Client: A tryptophan on a loop near the end of my target lies against two helices of my 93-residue minibinder. The target is a SET domain-containing protein from Bacteroidota, possibly just one domain of it.

Target sequence: MLSLPHLYVAPSDLGGRGVFTARSIPPETIIELAPVILLSAEDRVIIHETHLHDYYFQWDGNRAAIALGLGSIYNHANQANAAFKLDYEFKQIRFAAVCEISAGSEITVDYRLGAPDMKLWFTDES

Starting binder: SFDLEGLSLEEQIEKVKKEARDFAKELGGVSDENIEKLADVAAEGVKEWSKSKKNQSYELLFMLMSEQMLKEYGDNEELKELFKKFIEYLMSQ

Backbone model:
């Protein structure tokens, strides 16, 4: 687990809570390596019927992941200042700045760039 | 192209139902009953997809539609084949 020392959680204008930085963050800086709790494909179906529908990331093999650390708190923005990448080998999510993030700013990601390699019940027939 | 961005939930539901109906009508040979079942499954998928905050990808949307399809009509082989063709069409957009 790795996290920058000047991250903090506060109320967000985007709703609820968000992750903020007390210091500026240069482009391409790793913000956090958040370990995940992995859930099977069957468990993903179950938690989607709970409040956890707000929090899980899509993993490979139709699995889900719940990020630890601050990983479940980052809010969405269409013009986000950070990005996430799934690290399947180390079972973590890497958050990194895509531009300079000013001191006092909320760190946001674009969740429309979602998980790769979805499998449907019929995709294995070809 | 298939794009739900910027639409309200109600608008997204109506758009996906229209896409399903238009697709089934162009394919041909699909009963009115199966056209509406396809549209309803697609709509339920959009409703479940709208709940997700950490994944707003169309991949999740298609997975949720697929889950709804199997839940409601898992024993209906004709409808499952229609659904497969519809999802392949949406992925090609």
């Amino acid at each position: 687990m790795l996290s920058l020392p000047h991250l903090y959680v506060a109320p967000s204008d985007l709703g609820g809570r968000g992750v903020f930085t007390a210091r500026s963050i240069p482009p391409e800086t790793i913000i956090e390596l958040a370990p995940v709790i992995l859930l099977s494909a069957e468990d993903r179906v179950i938690i989607h019927e709970t409040h956890l529908h707000d929090y899980y990331f899509q993993w490979d093999g139709n699995r889900a992941a719940i990020a630890l650390g601050l990983g479940s708190i980052y809010n969405h923005a269409n013009q986000a200042n950070a990005a996430f990448k799934l690290d399947y080998e180390f079972k973590q999510i890497r958050f990194a700045a895509v531009c300079e993030i000013s001191a006092g700013s909320e760190i946001t990601v674009d969740y429309r760039l979602g998980a790769p390699d979805m499998k449907l019940w019929f995709t294995d027939e070809s | 192209s298939f794009d739900l961005e910027g639409l309200s939930l109600e608008e997204q539901i109506e758009k996906v139902k229209k896409e399903a109906r238009d697709f089934a009508k162009e394919l041909g040979g699909v009963s009115d009953e199966n056209i509406e079942k396809l549209a309803d499954v697609a709509a339920e998928g959009v409703k479940e997809w709208s709940k997700s905050k950490k994944n707003q990808s169309y991949e999740l949307l298609f997975m949720l539609m697929s889950e709804q399809m199997l839940k409601e009509y898992g024993d209906n082989e004709e409808l499952k084949e229609l659904f497969k063709k519809f999802i392949e069409y949406l992925m090609s957009q």

Consultant: That is the target's Trp121. The site also takes in a helical stretch, a short strand and several other loops. All the structures and outcomes here come from computer modelling, and no experiment confirms them.

Client: The first candidate takes Gln56 to Ser in a binder loop. The glutamine rests against the target's His76, Tyr111 and Arg112, with a backbone-to-backbone hydrogen bond to Tyr111.

Consultant: It is predicted to bind worse, so the starting design remains the running best. The binder has no reliable placement, which leaves the new contacts unknown. Serine may be too short to span the surface that glutamine covers.

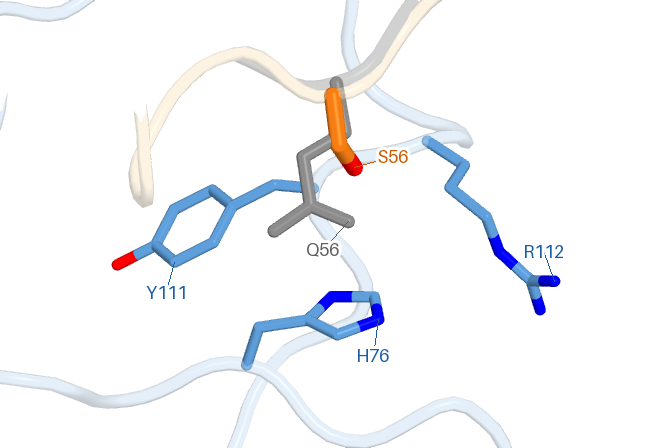
Gln56 to Ser near the target's His76, Tyr111 and Arg112, with the old side chain gray, the new one orange and target residues blue. The close-ups each come from a single predicted structure, whose polar contacts are dashed; the description keeps to bonds found in a majority of the models.

Client: What about Glu67 to Thr, in the binder's third helix? The glutamate forms a salt bridge with the target's Arg44.

Consultant: This is a poorer predicted binder, and we keep the glutamate. Again the position on the target is uncertain. Threonine is short and neutral, so losing the charge pair is a likely cause.

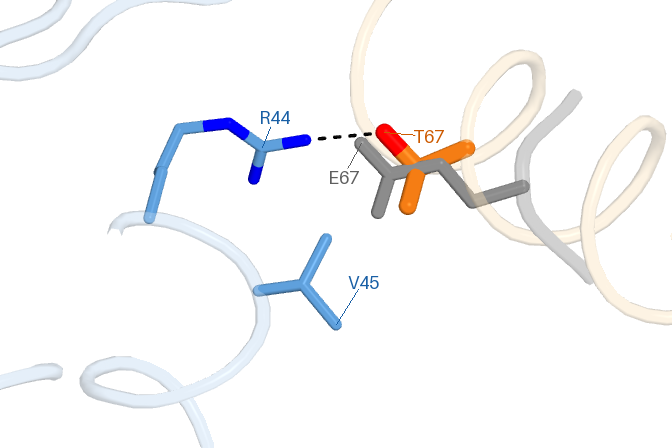
Glu67 to Thr beside the target's Arg44 and Val45.

Client: In the same helix, Leu64 leans on the target's His48. How does Leu64 to Met fare?

Consultant: It is predicted to bind far better and becomes the running best. Methionine keeps the His48 contact. Elsewhere, the binder's Lys51 reaches His48, and its Ser52 and Lys54 gain hydrogen bonds to the backbone of the target's His53 and Asp54, respectively, while binder Glu59 leaves target Met118. Perhaps the flexible, unbranched side chain lets the neighboring binder segment settle closer.

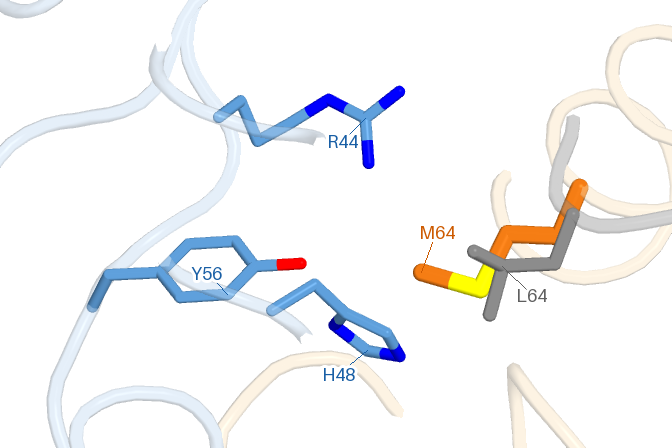
Leu64 to Met with the target's Arg44, His48 and Tyr56.

Client: On that background, take Leu60 to Phe, one turn earlier. The leucine touches the target's Gln58 and Met118.

Consultant: The result is a much better predicted binder, and the running best now carries both Met64 and Phe60. The ring keeps the target's Gln58 and trades Met118 for His48 and Tyr56. Binder Glu48 gains a hydrogen bond to His48 and binder Glu59 returns to Met118, though Ser52 loses its new bond. A broad aromatic side chain probably fills the space beside the target's histidine and tyrosine rings more fully than leucine.

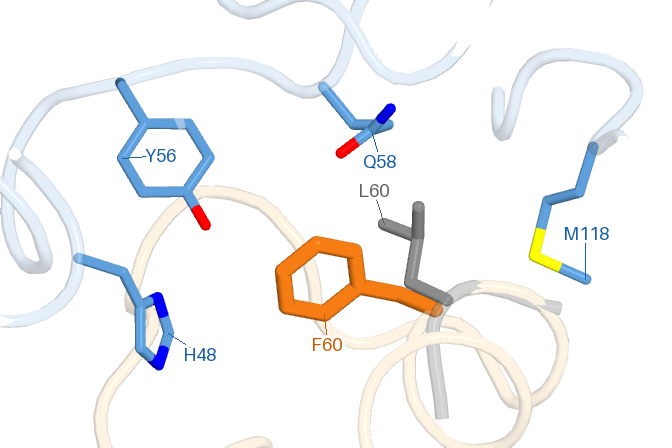
Leu60 to Phe among the target's His48, Tyr56, Gln58 and Met118.

Client: Also in that helix, Met69 has no consistent contact with the target. What does Met69 to Val do?

Consultant: Predicted binding is about the same, so the methionine stays. Valine only grazes the target's Trp121, which suggests that this position is too peripheral for the swap to matter.

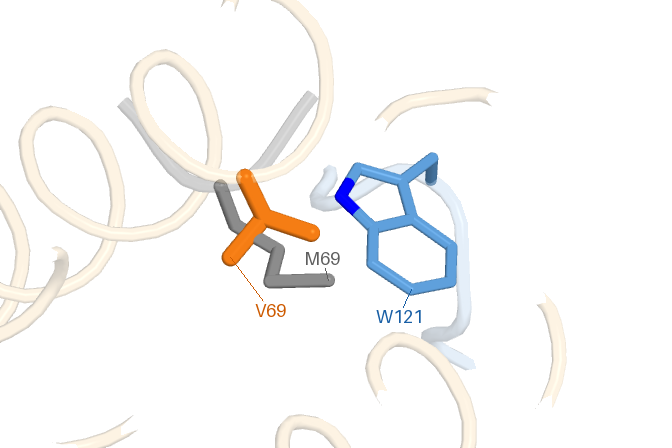
Met69 to Val near the target's Trp121.

Client: How about a charge reversal, Glu59 to Arg? The binder's glutamate lies against the target's Ala115 and Met118.

Consultant: It is predicted to bind about equally well and is not carried forward. Arginine keeps the Met118 contact, drops Ala115 and forms a salt bridge with the target's Asp117. Such a pair may earn little if water can solvate both charges just as well.

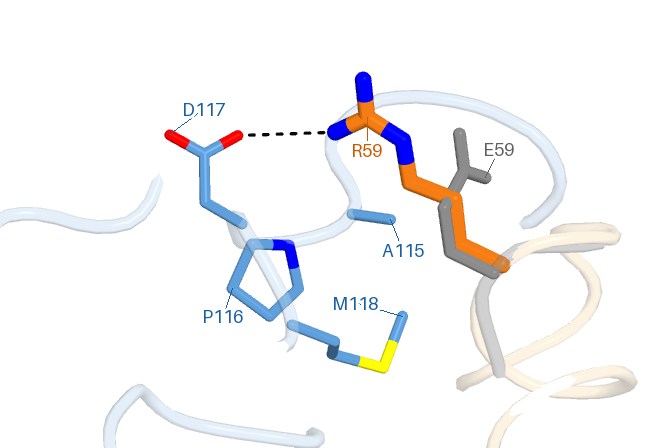
Glu59 to Arg alongside the target's Ala115, Pro116, Asp117 and Met118.

Client: In the binder's fourth helix, Glu88 just brushes the target's Phe122. Suppose we take Glu88 to Lys.

Consultant: The prediction hardly moves, and the running best stands. Lysine lies more fully against Phe122, while binder Glu59 loses touch with target Met118. Extra contact at this edge of the site seems to count for little.

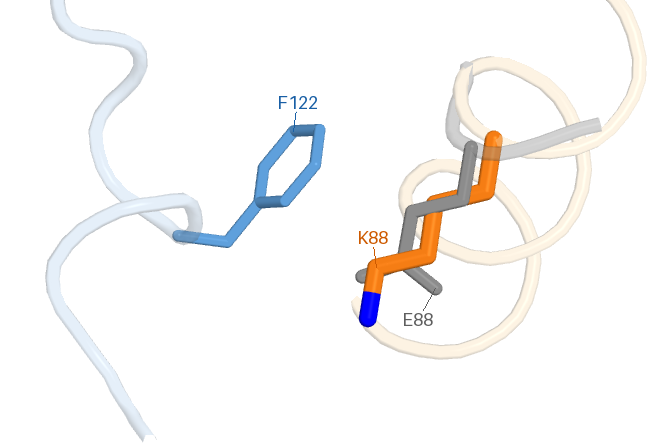
Glu88 to Lys next to the target's Phe122.

Client: Near the start of the binder, Glu5 makes a salt bridge from a loop to the target's Arg112. What happens with Glu5 to Ser?

Consultant: It is neither a better nor a poorer predicted binder, so Glu5 remains. Serine makes no lasting contact with the target. The bridge appears dispensable, perhaps because a charge pair on a mobile loop holds only loosely.

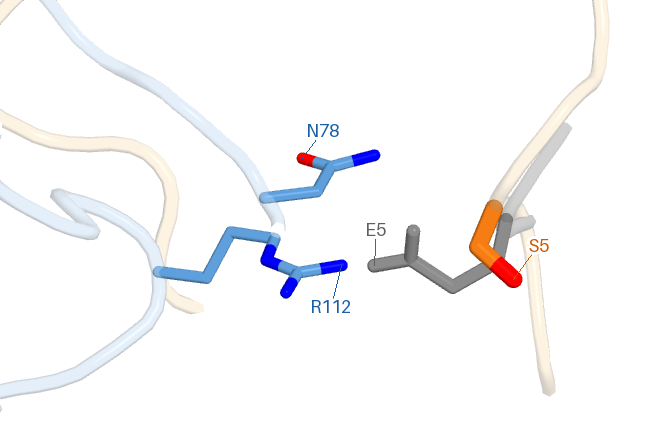
Glu5 to Ser with the target's Asn78 and Arg112.

Client: Now Lys54 to Met, in the loop before the binder's third helix. The lysine nestles among the target's Tyr55, Tyr56, Phe57, Ser72 and Tyr111, and hydrogen-bonds to the backbone of the target's Asp54 and Ser72.

Consultant: That candidate is predicted to bind worse and is set aside. Methionine touches the same pocket residues but loses the hydrogen bonds. The binder's Lys53 also shifts, giving up its packing against target Asp54 to touch Tyr111 and hydrogen-bond to Asn75. The pocket seems to want both a long hydrocarbon stem for its aromatic walls and an amino tip for its backbone oxygens, and methionine mimics only the stem.

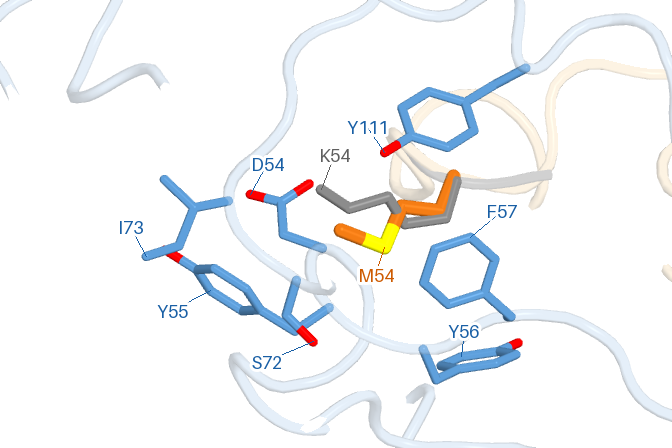
Lys54 to Met amid the target's Asp54, Tyr55, Tyr56, Phe57, Ser72, Ile73 and Tyr111.

Client: Back at the binder glutamate that pairs with the target's Arg44, what about Glu67 to Lys?

Consultant: Lysine makes it a poorer predicted binder, so Glu67 stays. A positive charge now sits close to Arg44, presumably replacing attraction with repulsion. Like the threonine result, this points to a need for an acidic side chain.

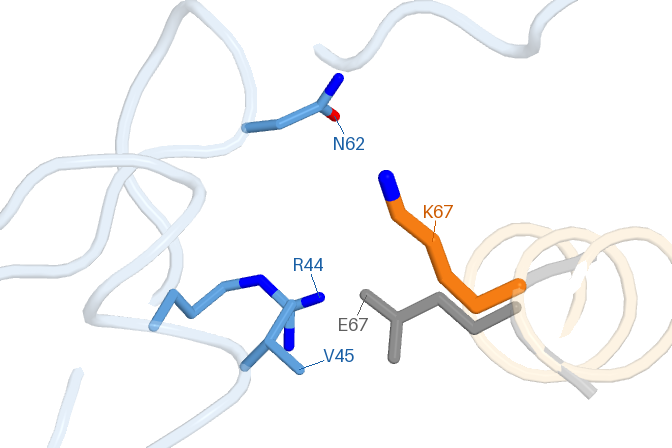
Glu67 to Lys near the target's Arg44, Val45 and Asn62.

Client: And Lys54 to Val? That is again the binder lysine that fills the aromatic pocket and bonds to the target's backbone.

Consultant: It is predicted to bind far worse, and we retain the lysine. Valine still touches the target's Tyr55, Tyr56, Phe57 and Tyr111, but loses the hydrogen bonds and all contact with Ser72. Binder Lys53 again stops resting on target Asp54. Lacking reach as well as an amino group may explain why valine costs more than methionine.

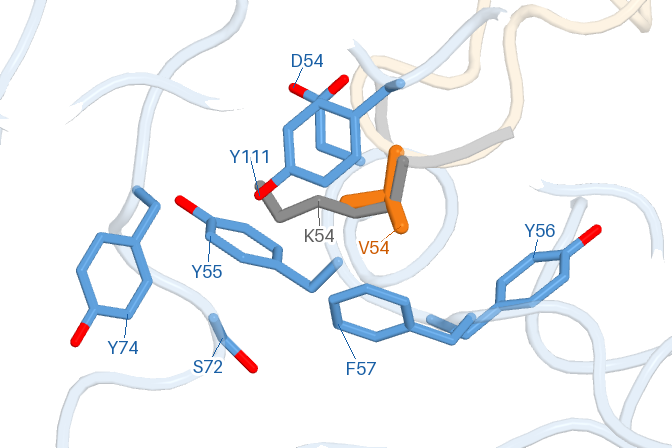
Lys54 to Val with the target's Asp54, Tyr55, Tyr56, Phe57, Ser72, Tyr74 and Tyr111.

Client: Next door, the binder's Asn55 hydrogen-bonds to the backbone of the target's Tyr56 and Gln58, and touches Phe57 and Gln58. How does Asn55 to Tyr do?

Consultant: It is a much poorer predicted binder and is dropped. Tyrosine keeps the Phe57 and Gln58 contacts and reaches the target's Ala115, but loses the bond to Tyr56. Binder Lys54 exchanges its bond to target Ser72 for one to the backbone of Tyr55. The binder's Glu5 loses its salt bridge, and its Glu48 loses a hydrogen bond to target His48. The bulky ring probably unsettles a loop that the compact amide holds in register.

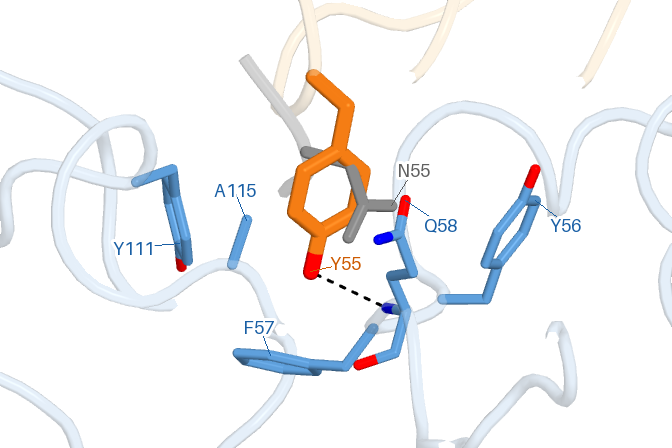
Asn55 to Tyr beside the target's Tyr56, Phe57, Gln58, Tyr111 and Ala115.

Client: What about Asn55 to Arg, replacing that same amide and its bonds to the target's Tyr56 and Gln58?

Consultant: This too is predicted to bind far worse, leaving Asn55 in place. Arginine hydrogen-bonds to the backbone of the target's His53 and Tyr56, and to the Tyr56 side chain, while touching Tyr56 and Gln58. However, the Gln58 backbone bond and the Phe57 contact disappear, as does the bond from binder Lys54 to target Asp54. Both larger residues break up asparagine's bonding pattern, so fit seems to matter more than the ability to donate hydrogen bonds.

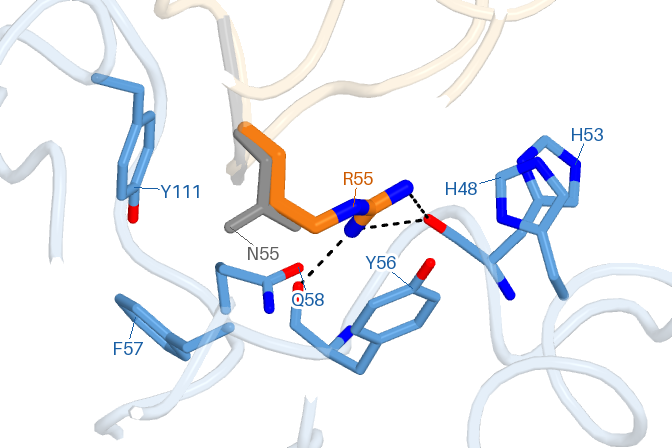
Asn55 to Arg among the target's His48, His53, Tyr56, Phe57, Gln58 and Tyr111.

Client: Returning to the binder glutamate that skims the target's Phe122, how about Glu88 to Met?

Consultant: Predicted binding is essentially unchanged, and the substitution is not kept. Methionine settles against Phe122, as lysine does. With acidic, basic and nonpolar residues faring alike, the position looks tolerant.

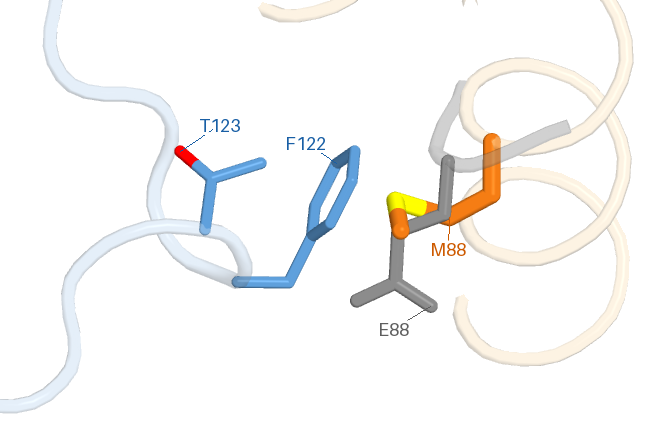
Glu88 to Met by the target's Phe122 and Thr123.

Client: In that same helix, Phe83 sits against the target's Trp121 and Phe122. What does Phe83 to Trp bring?

Consultant: A comparable predicted binder, so Phe83 stays. Tryptophan touches the same rings, and the binder's Ser66 gains a backbone hydrogen bond to Trp121. Phenylalanine may already provide most of the useful aromatic contact.

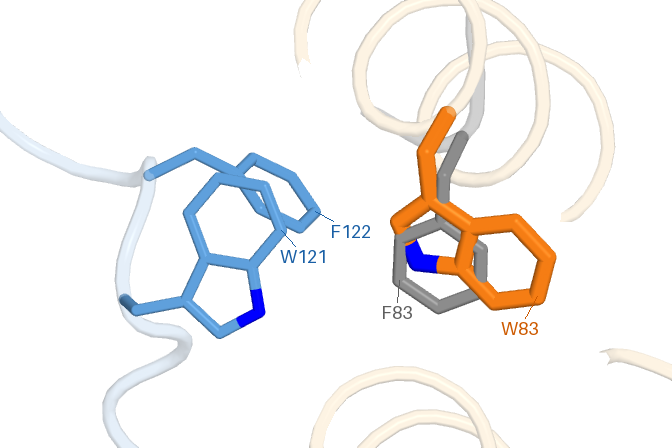
Phe83 to Trp against the target's Trp121 and Phe122.

Client: Consider Glu67 to Ile, once more at the binder's salt bridge with the target's Arg44.

Consultant: It is predicted to bind much worse and is discarded. No dependable arrangement of the complex emerges, so I cannot name new contacts. Like threonine and lysine, isoleucine offers no negative charge to Arg44, which is the likeliest shared cause. The contacts do not explain why this loss is larger.

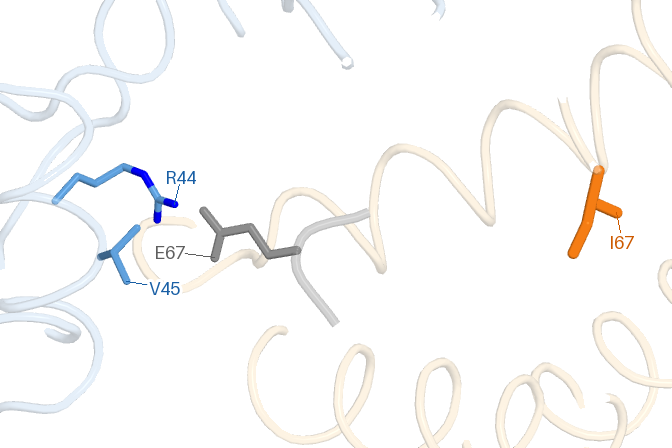
Glu67 to Ile, overlaid on the earlier design's pose, with the target's Arg44 and Val45.

Client: In the binder's second helix, Glu48 hydrogen-bonds to the target's His48 through both backbone and side chain, and sits near the like-charged target Glu49. What about Glu48 to Ala?

Consultant: It is predicted to bind about as well, and the running best is unchanged. Alanine keeps the backbone bond, while the side-chain bond and the close negative charges both go. That loss and that relief may cancel, or each may be minor.

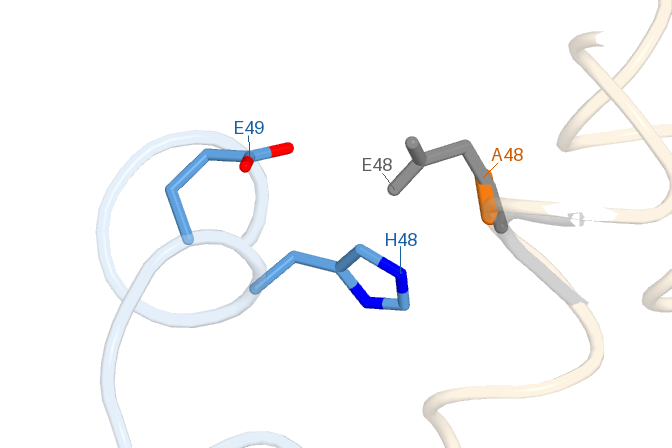
Glu48 to Ala facing the target's His48 and Glu49.

Client: And Gln56 to Asn? The binder's glutamine still touches the target's His76, Tyr111 and Arg112, with its backbone bonded to that of Tyr111.

Consultant: That is a far poorer predicted binder, so we keep the glutamine. Asparagine still touches Tyr111 and Arg112, but loses His76 and the backbone hydrogen bond. Since serine also sets the design back, length probably matters here, and an amide alone is not enough.

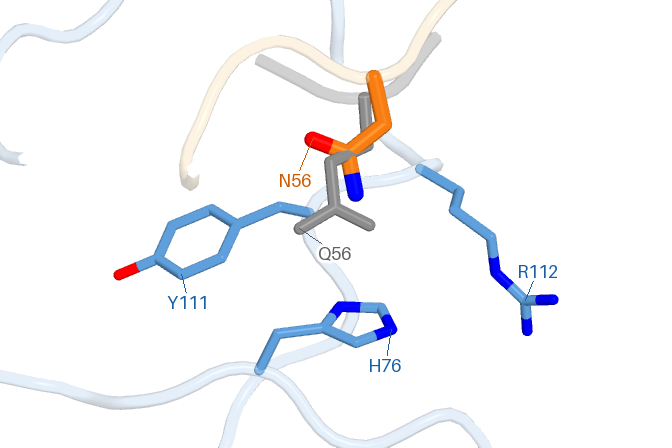
Gln56 to Asn near the target's His76, Tyr111 and Arg112.

Client: Which design comes out best overall?

Consultant: The one combining Leu64 to Met and Leu60 to Phe. It is predicted to bind far better than the start, and its interface is modelled with confidence.

Final binder: SFDLEGLSLEEQIEKVKKEARDFAKELGGVSDENIEKLADVAAEGVKEWSKSKKNQSYEFLFMMMSEQMLKEYGDNEELKELFKKFIEYLMSQ

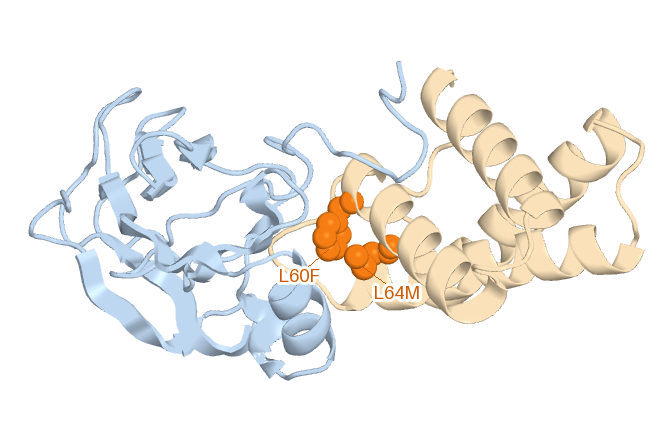
The whole final complex, with the target pale blue, the binder pale orange and the side chains that differ from the start as orange spheres.

Client: So what does this target want from a binder?

Consultant: The predictions favor a closely fitted binder loop. Lys54 puts a long stem and charged tip into the target's aromatic pocket, compact Asn55 bonds to the backbone of the target's Tyr56 and Gln58, and Gln56 reaches across the target's His76, Tyr111 and Arg112. In the binder's third helix, they favor aromatic Phe60 and flexible, nonpolar Met64 around the target's His48, with acidic Glu67 opposite Arg44.

The binder's Leu70, Lys80, Phe83, Lys84 and Ile87 cover the target's Trp121 and Phe122, though only position 83 is varied, and either aromatic residue serves there. Binder positions 5, 48, 59, 69 and 88 accept the substitutions tried without a predicted gain. The changes to avoid, by these predictions, are removing the amino tip at 54, enlarging 55, shortening 56, and removing or reversing the charge at 67.